# Design review of a nanobody against a bacterial YCII-related protein

The target is a bacterial YCII-related domain-containing protein.

Target sequence: MPTYFAVRRVRGPAWIATAPMRDQALWAEHAAFMNTLAAEGFVLLGGPLGTGEEVLLVIDAASEDIIRARLAADPWTDTRLLVIKSVQPWTVLLEGRAGPQDPHK

Starting nanobody, numbered sequentially rather than by an antibody scheme: EVQLVESGGGLVKPGGSLRLSCAASGFTASDSVGFWFRQAPGKEREFVSAILRNGRIFYADSVKGRFTISRDNAKNSLYLQMNSLRAEDTAVYYCVTVPRDDDDDDAYWGQGTLVTVSS

All structures and binding effects described here are computed predictions, and none has been measured in a laboratory.

1. V98Q edits the binder's CDR3, where Val98 rests against target Arg80. The edit is predicted to be harmful, and the starting design remains the running best. The mutant has no reliable bound pose, so its contacts are unknown. A longer, polar glutamine may fit poorly where a compact hydrophobic side chain lay against the arginine.

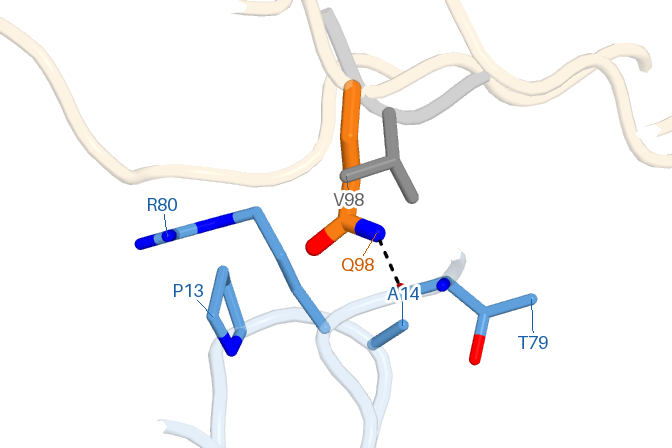
V98Q with target Pro13, Ala14, Thr79 and Arg80, showing the old side chain in gray, the new one in orange and target residues in blue. These views use one predicted model apiece and draw its polar contacts as dashes; the text goes by what most predictions agree on, which may be fewer bonds.

2. R53H replaces a CDR2 arginine that holds target Asp78 through a salt bridge and hydrogen bonds involving both backbones. This is predicted to be harmless but no improvement, and it is not kept. His53 makes a hydrogen bond to Asp78. Elsewhere in the binder, Val98 gains contact with target Ala14, Val33 leaves Asp78, and Asp104 loses its backbone hydrogen bond to target Arg80. The salt bridge appears dispensable.

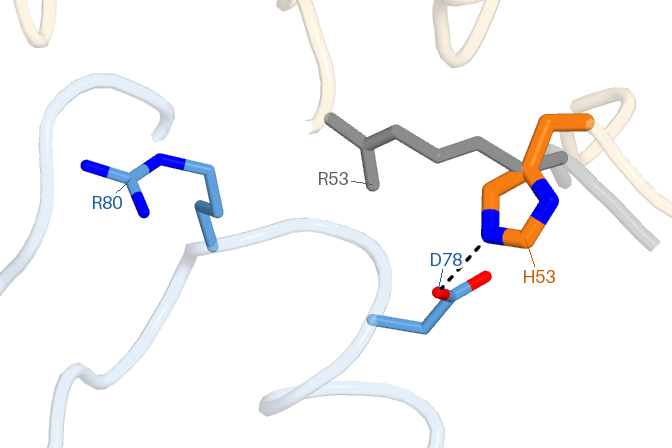
R53H with target Asp78 and Arg80.

3. N54D puts a negative charge on a CDR2 position whose asparagine has no stable contact with the target. The edit is predicted to be helpful, and this mutant becomes the running best. Asp54 lies near target Asp78, a pairing that should repel, while binder Arg53 now also packs against Asp78. A small adjustment of the loop may outweigh the repulsion, but the contacts do not clearly explain the gain.

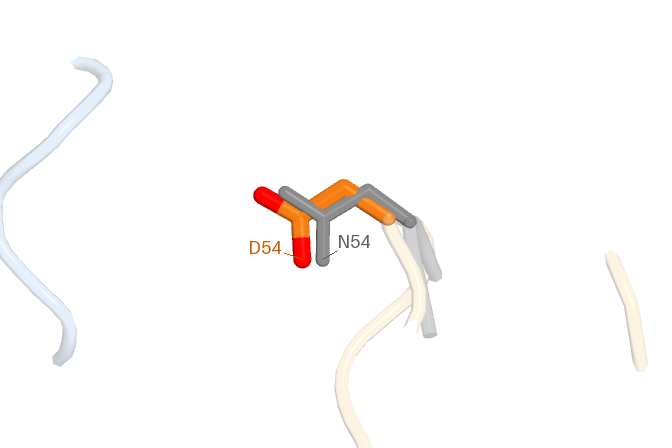
N54D, with no target residue near enough to be drawn.

4. L52M alters the CDR2 leucine that sits against target Asp78 and Thr79. Predicted to be harmful, the edit is dropped. The mutant cannot be placed on the target with confidence. Methionine is also hydrophobic, so the loss suggests that leucine's branched, less flexible shape matters here.

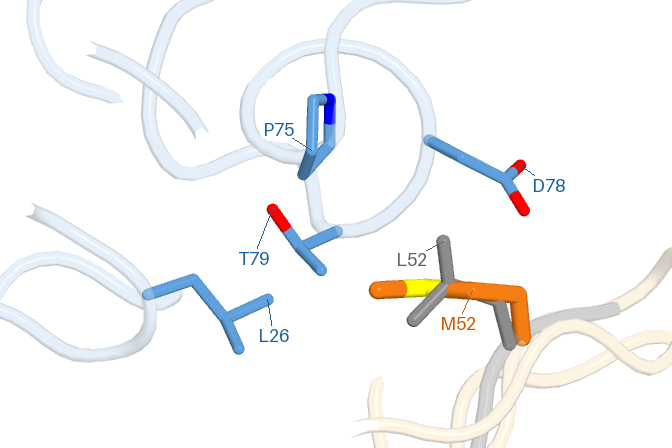
L52M with target Leu26, Pro75, Asp78 and Thr79.

5. V33K/F35V changes two CDR1 residues: Val33, which touches target Asp78 and Thr79, and Phe35, which touches target Ala25 and Thr79. The pair is predicted to be very harmful and is discarded. No dependable pose emerges. Adding a long charged chain and removing an aromatic ring could each spoil the packing around Thr79, and their effects cannot be separated.

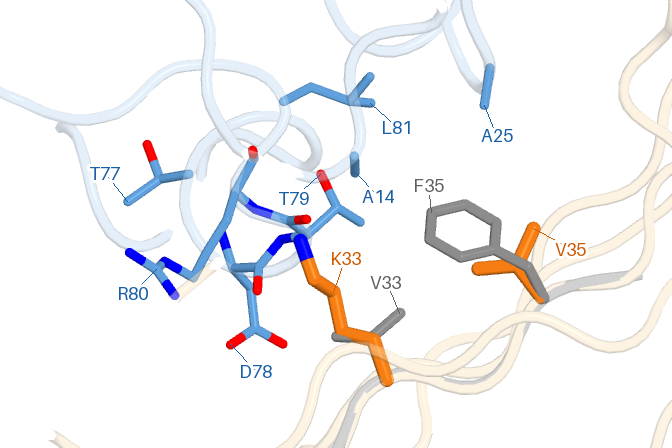
V33K/F35V laid onto the earlier design's pose, with target Ala14, Ala25, Thr77, Asp78, Thr79, Arg80 and Leu81.

6. L52Q/Y59M acts on CDR2, where Leu52 contacts target Asp78 and Thr79 and Tyr59 only grazes target Glu29. The running best stays, as this combination is predicted to be strongly harmful. Its binding geometry is uncertain. Losing leucine's shape and nonpolar surface is a plausible cause, in line with L52M, although Y59M may contribute.

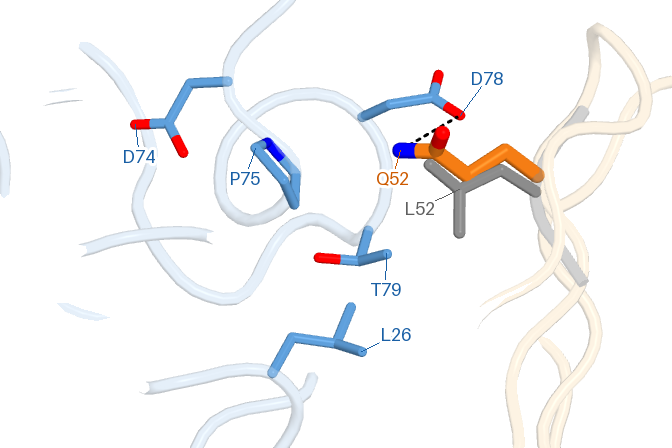
L52Q with target Leu26, Asp74, Pro75, Asp78 and Thr79.

7. R53H is made in the design carrying N54D, where Arg53 meets target Asp78 through packing, hydrogen bonds and a salt bridge. Here it is predicted to be helpful, and it joins the running best. His53 and Asp54 both make backbone hydrogen bonds to Asp78. Binder Asp101 gains a backbone hydrogen bond to target Arg80, binder Asp105 loses its salt bridge to that residue, and binder Val33 leaves Asp78. Since the same edit is neutral beside Asn54, its value seems to depend on its neighbor, perhaps because histidine and aspartate together position the loop backbone better.

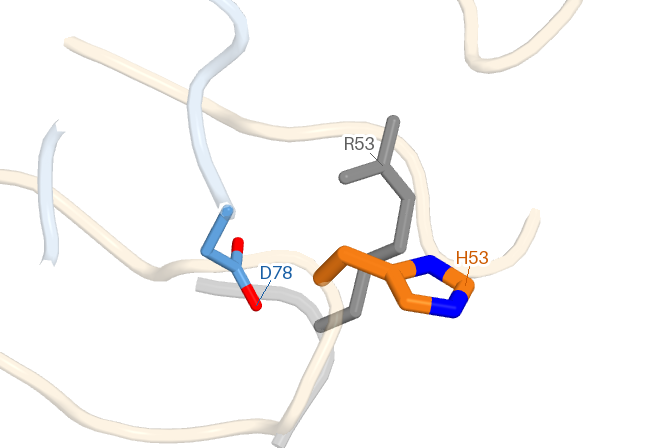
R53H with target Asp78.

8. F35I/F58I exchanges two binder rings for branched chains. Phe35 in CDR1 lies against target Ala25 and Thr79, and Phe58 in CDR2 covers target Leu26, Glu29 and Pro75. The prediction is that this is very harmful, and neither edit is kept. There is no trustworthy pose to inspect. Isoleucine probably cannot replace the broad, flat surface of phenylalanine at one or both sites.

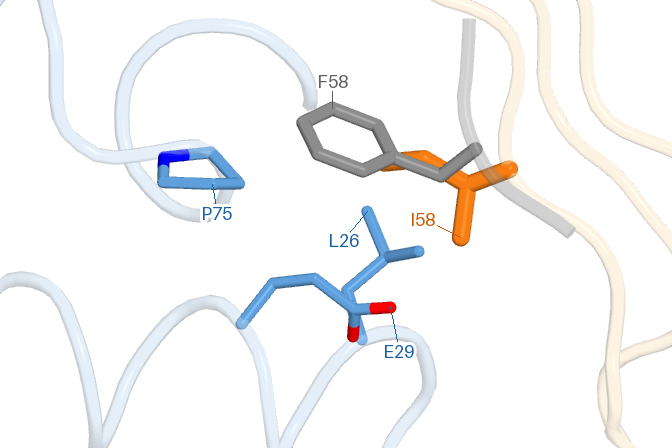
F58I with target Leu26, Glu29 and Pro75.

9. R56W replaces the CDR2 arginine that leans on target Ala73 and hydrogen-bonds to its backbone. It is predicted to be severely harmful and is set aside. The mutant's placement is unresolved. Tryptophan's rigid bulk may be unable to reach the backbone as the flexible arginine does.

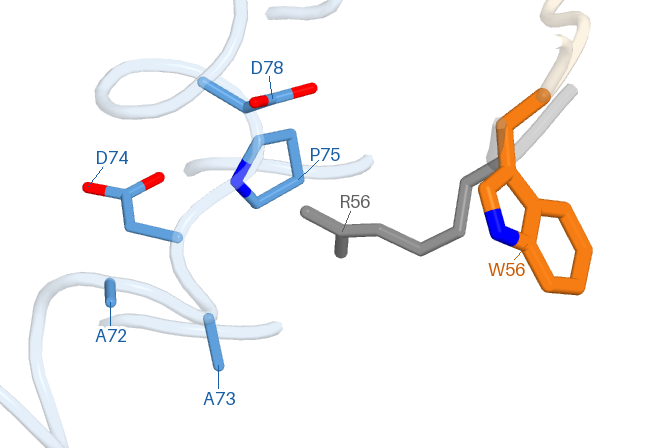
R56W with target Ala72, Ala73, Asp74, Pro75 and Asp78.

10. L52Y introduces an aromatic ring where binder Leu52 now nestles among target Pro75, Asp78 and Thr79. Leucine stays, because tyrosine is predicted to be very harmful. No convincing complex results. The ring is probably too large, and all three replacements tried here fit the idea of a site that closely matches leucine's shape.

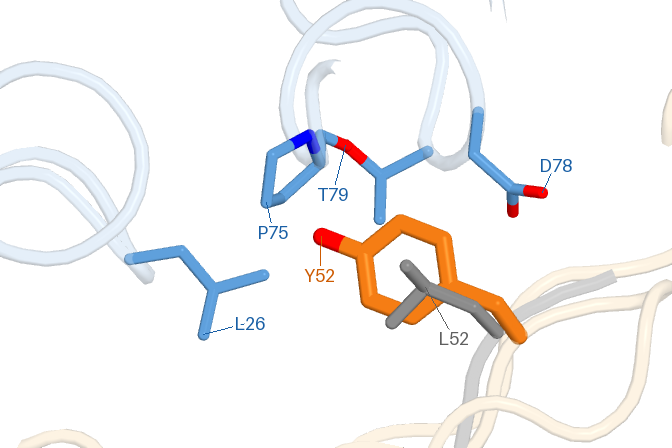
L52Y laid onto the earlier design's pose, with target Leu26, Pro75, Asp78 and Thr79.

11. F35Y/D102S adds a hydroxyl to binder Phe35, which contacts target Ala25 and Thr79, and removes the charge of CDR3 Asp102, which brushes target Arg80. Together the edits are predicted to be strongly harmful, and both are dropped. The pose is too uncertain to give contacts. A hydroxyl pushed into a snug, largely nonpolar site is a possible cause, though F35Y is not tested alone.

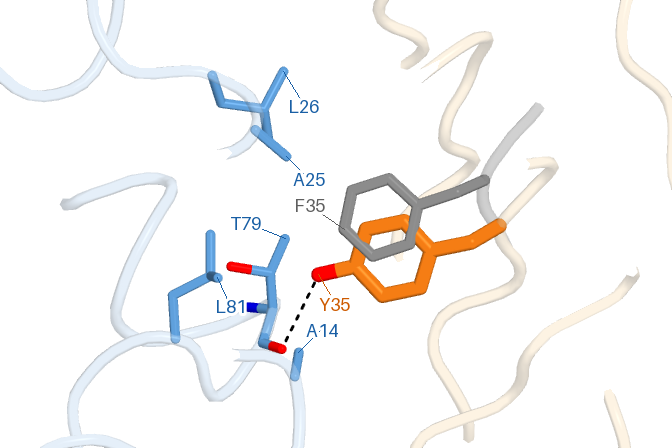
F35Y with target Ala14, Ala25, Leu26, Thr79 and Leu81.

12. V33P/H53R places proline at CDR1 Val33, which touches target Thr79, and restores arginine at binder His53, whose backbone bonds to target Asp78. This mutant is not carried forward, its edits being predicted to be very harmful. Pro33 still touches Thr79, and Arg53 packs against Asp78 and regains the salt bridge. However, binder Phe35 loses target Ala25, binder Leu52 loses Thr79, and binder Asp54 loses its backbone hydrogen bond to Asp78. Undoing R53H probably accounts for some of the cost, and proline may also distort CDR1.

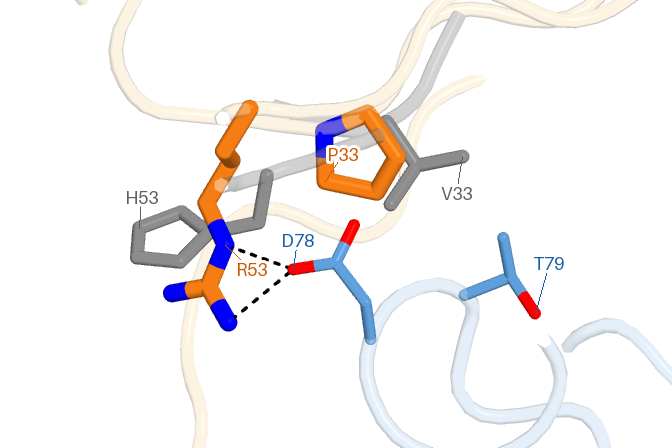
V33P/H53R with target Asp78 and Thr79.

13. D102G removes the side chain of a CDR3 aspartate in marginal contact with target Arg80. The edit is predicted to be harmless, with no gain, so the running best is unchanged. Gly102 still only skims Arg80, and binder Asp101 loses its backbone hydrogen bond to it. Neither that bond nor the Asp102 side chain seems important, which points toward F35Y as the likelier problem in mutant 11.

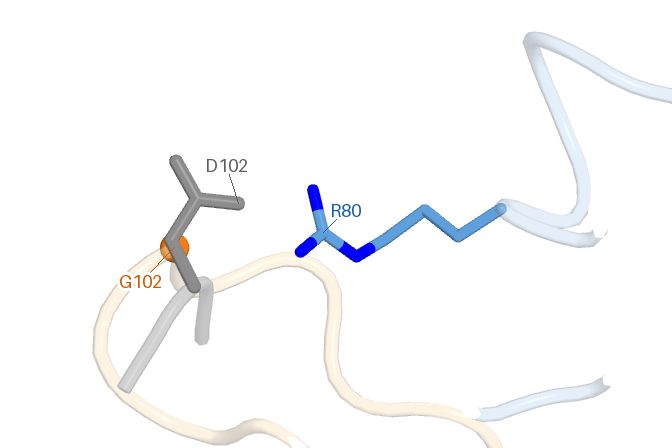
D102G with target Arg80.

14. G34L/D106Y enlarges CDR1 Gly34, which has no lasting target contact, and CDR3 Asp106, which just reaches target Pro13. The pair is predicted to be very helpful, and both edits enter the running best. Leu34 still makes no lasting contact, and Tyr106 touches Pro13 only lightly. Framework Glu44 gains packing against target Thr18, while binder Phe35 loses target Ala25 and binder Asp101 loses its backbone bond to target Arg80. These shifts do not explain so large a gain. Leucine might stabilize the nanobody's fold, or tyrosine might ease repulsion within the acidic CDR3, but neither edit can be credited alone.

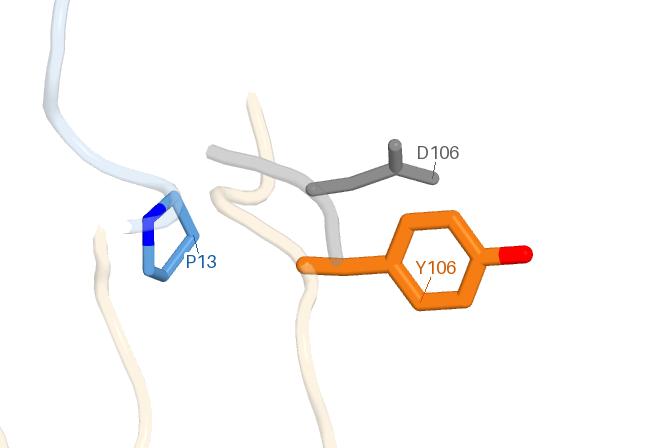
D106Y with target Pro13.

15. A29V adds bulk at a CDR1 alanine with no consistent target contact. It is predicted to be harmless, without benefit, and is not adopted. Val29 likewise stays off the target, which probably explains the indifference.

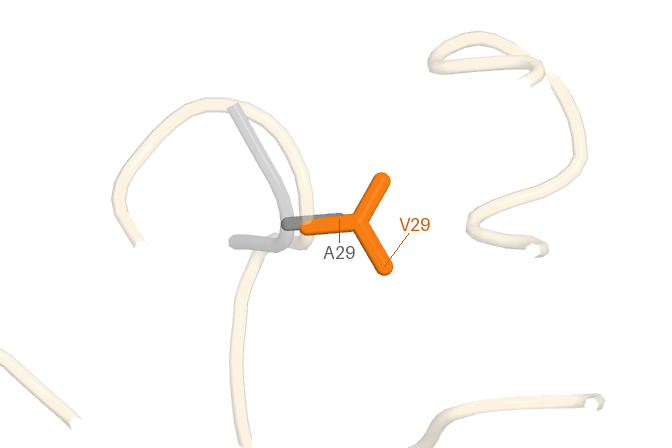
A29V, with no target residue close enough to appear.

16. R100Y/D101L replaces two charged CDR3 residues: Arg100, which grazes target Arg80, and Asp101, which now has no stable target contact. The edits are predicted to be very harmful and are rejected. Tyr100 and Leu101 each make only glancing contact with Arg80, which does not account for the loss. The original residues may help set the loop's shape.

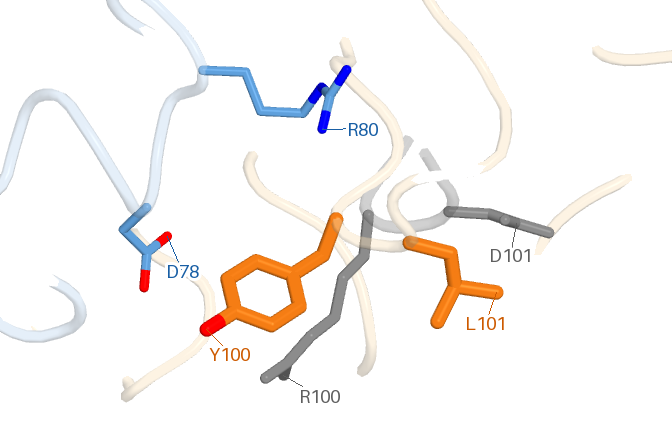
R100Y/D101L with target Asp78 and Arg80.

The best design overall is mutant 14, which carries G34L/R53H/N54D/D106Y. It is predicted to bind far better than the starting nanobody, and its modelled interface is of moderate confidence.

Final sequence: EVQLVESGGGLVKPGGSLRLSCAASGFTASDSVLFWFRQAPGKEREFVSAILHDGRIFYADSVKGRFTISRDNAKNSLYLQMNSLRAEDTAVYYCVTVPRDDDDDYAYWGQGTLVTVSS

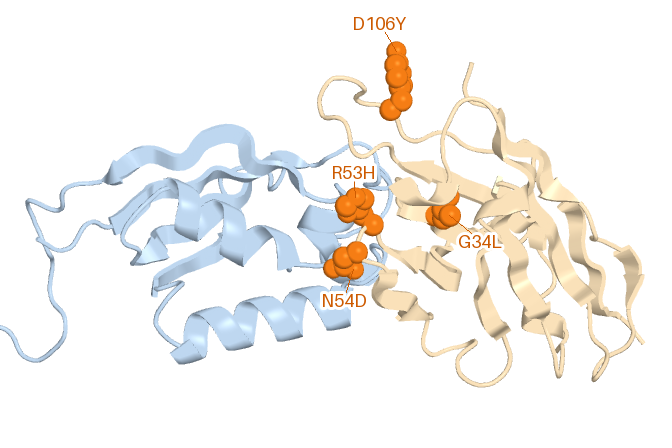
The whole final complex, with the target in pale blue, the binder in pale orange and side chains that differ from the start as orange spheres.

The predictions favor a binder that fits closely around target Pro75, Asp78 and Thr79. In CDR2 they favor leucine at 52 for packing, His53 with Asp54 for backbone hydrogen bonds to Asp78, and arginine at 56 to reach the backbone of target Ala73. Binder Val33 and Phe35 cover Thr79, and binder Phe58 covers target Leu26 and Glu29. A small hydrophobic residue at 33 and phenylalanine at 35 and 58 look safest, although that evidence comes from paired edits.

Around target Pro13, Ala14 and Arg80, the predictions favor a compact valine at binder position 98, with the Pro99 backbone and Asp105 supplying polar contacts to Arg80 in the final model. The framework contacts are untested: Phe37 and Trp109 lie on target Ile16, Phe47 on target Ala25 and Leu26, and Glu44 on target Thr18. Binder Leu34 and Tyr106 are best kept together despite their scant contact, while positions 29 and 102 show some tolerance. The predictions argue against flexible, polar or bulky substitutes for Leu52, glutamine at 98, tryptophan at 56, shrinking the two phenylalanines at 35 and 58, and replacing Arg100 and Asp101 together with hydrophobic residues.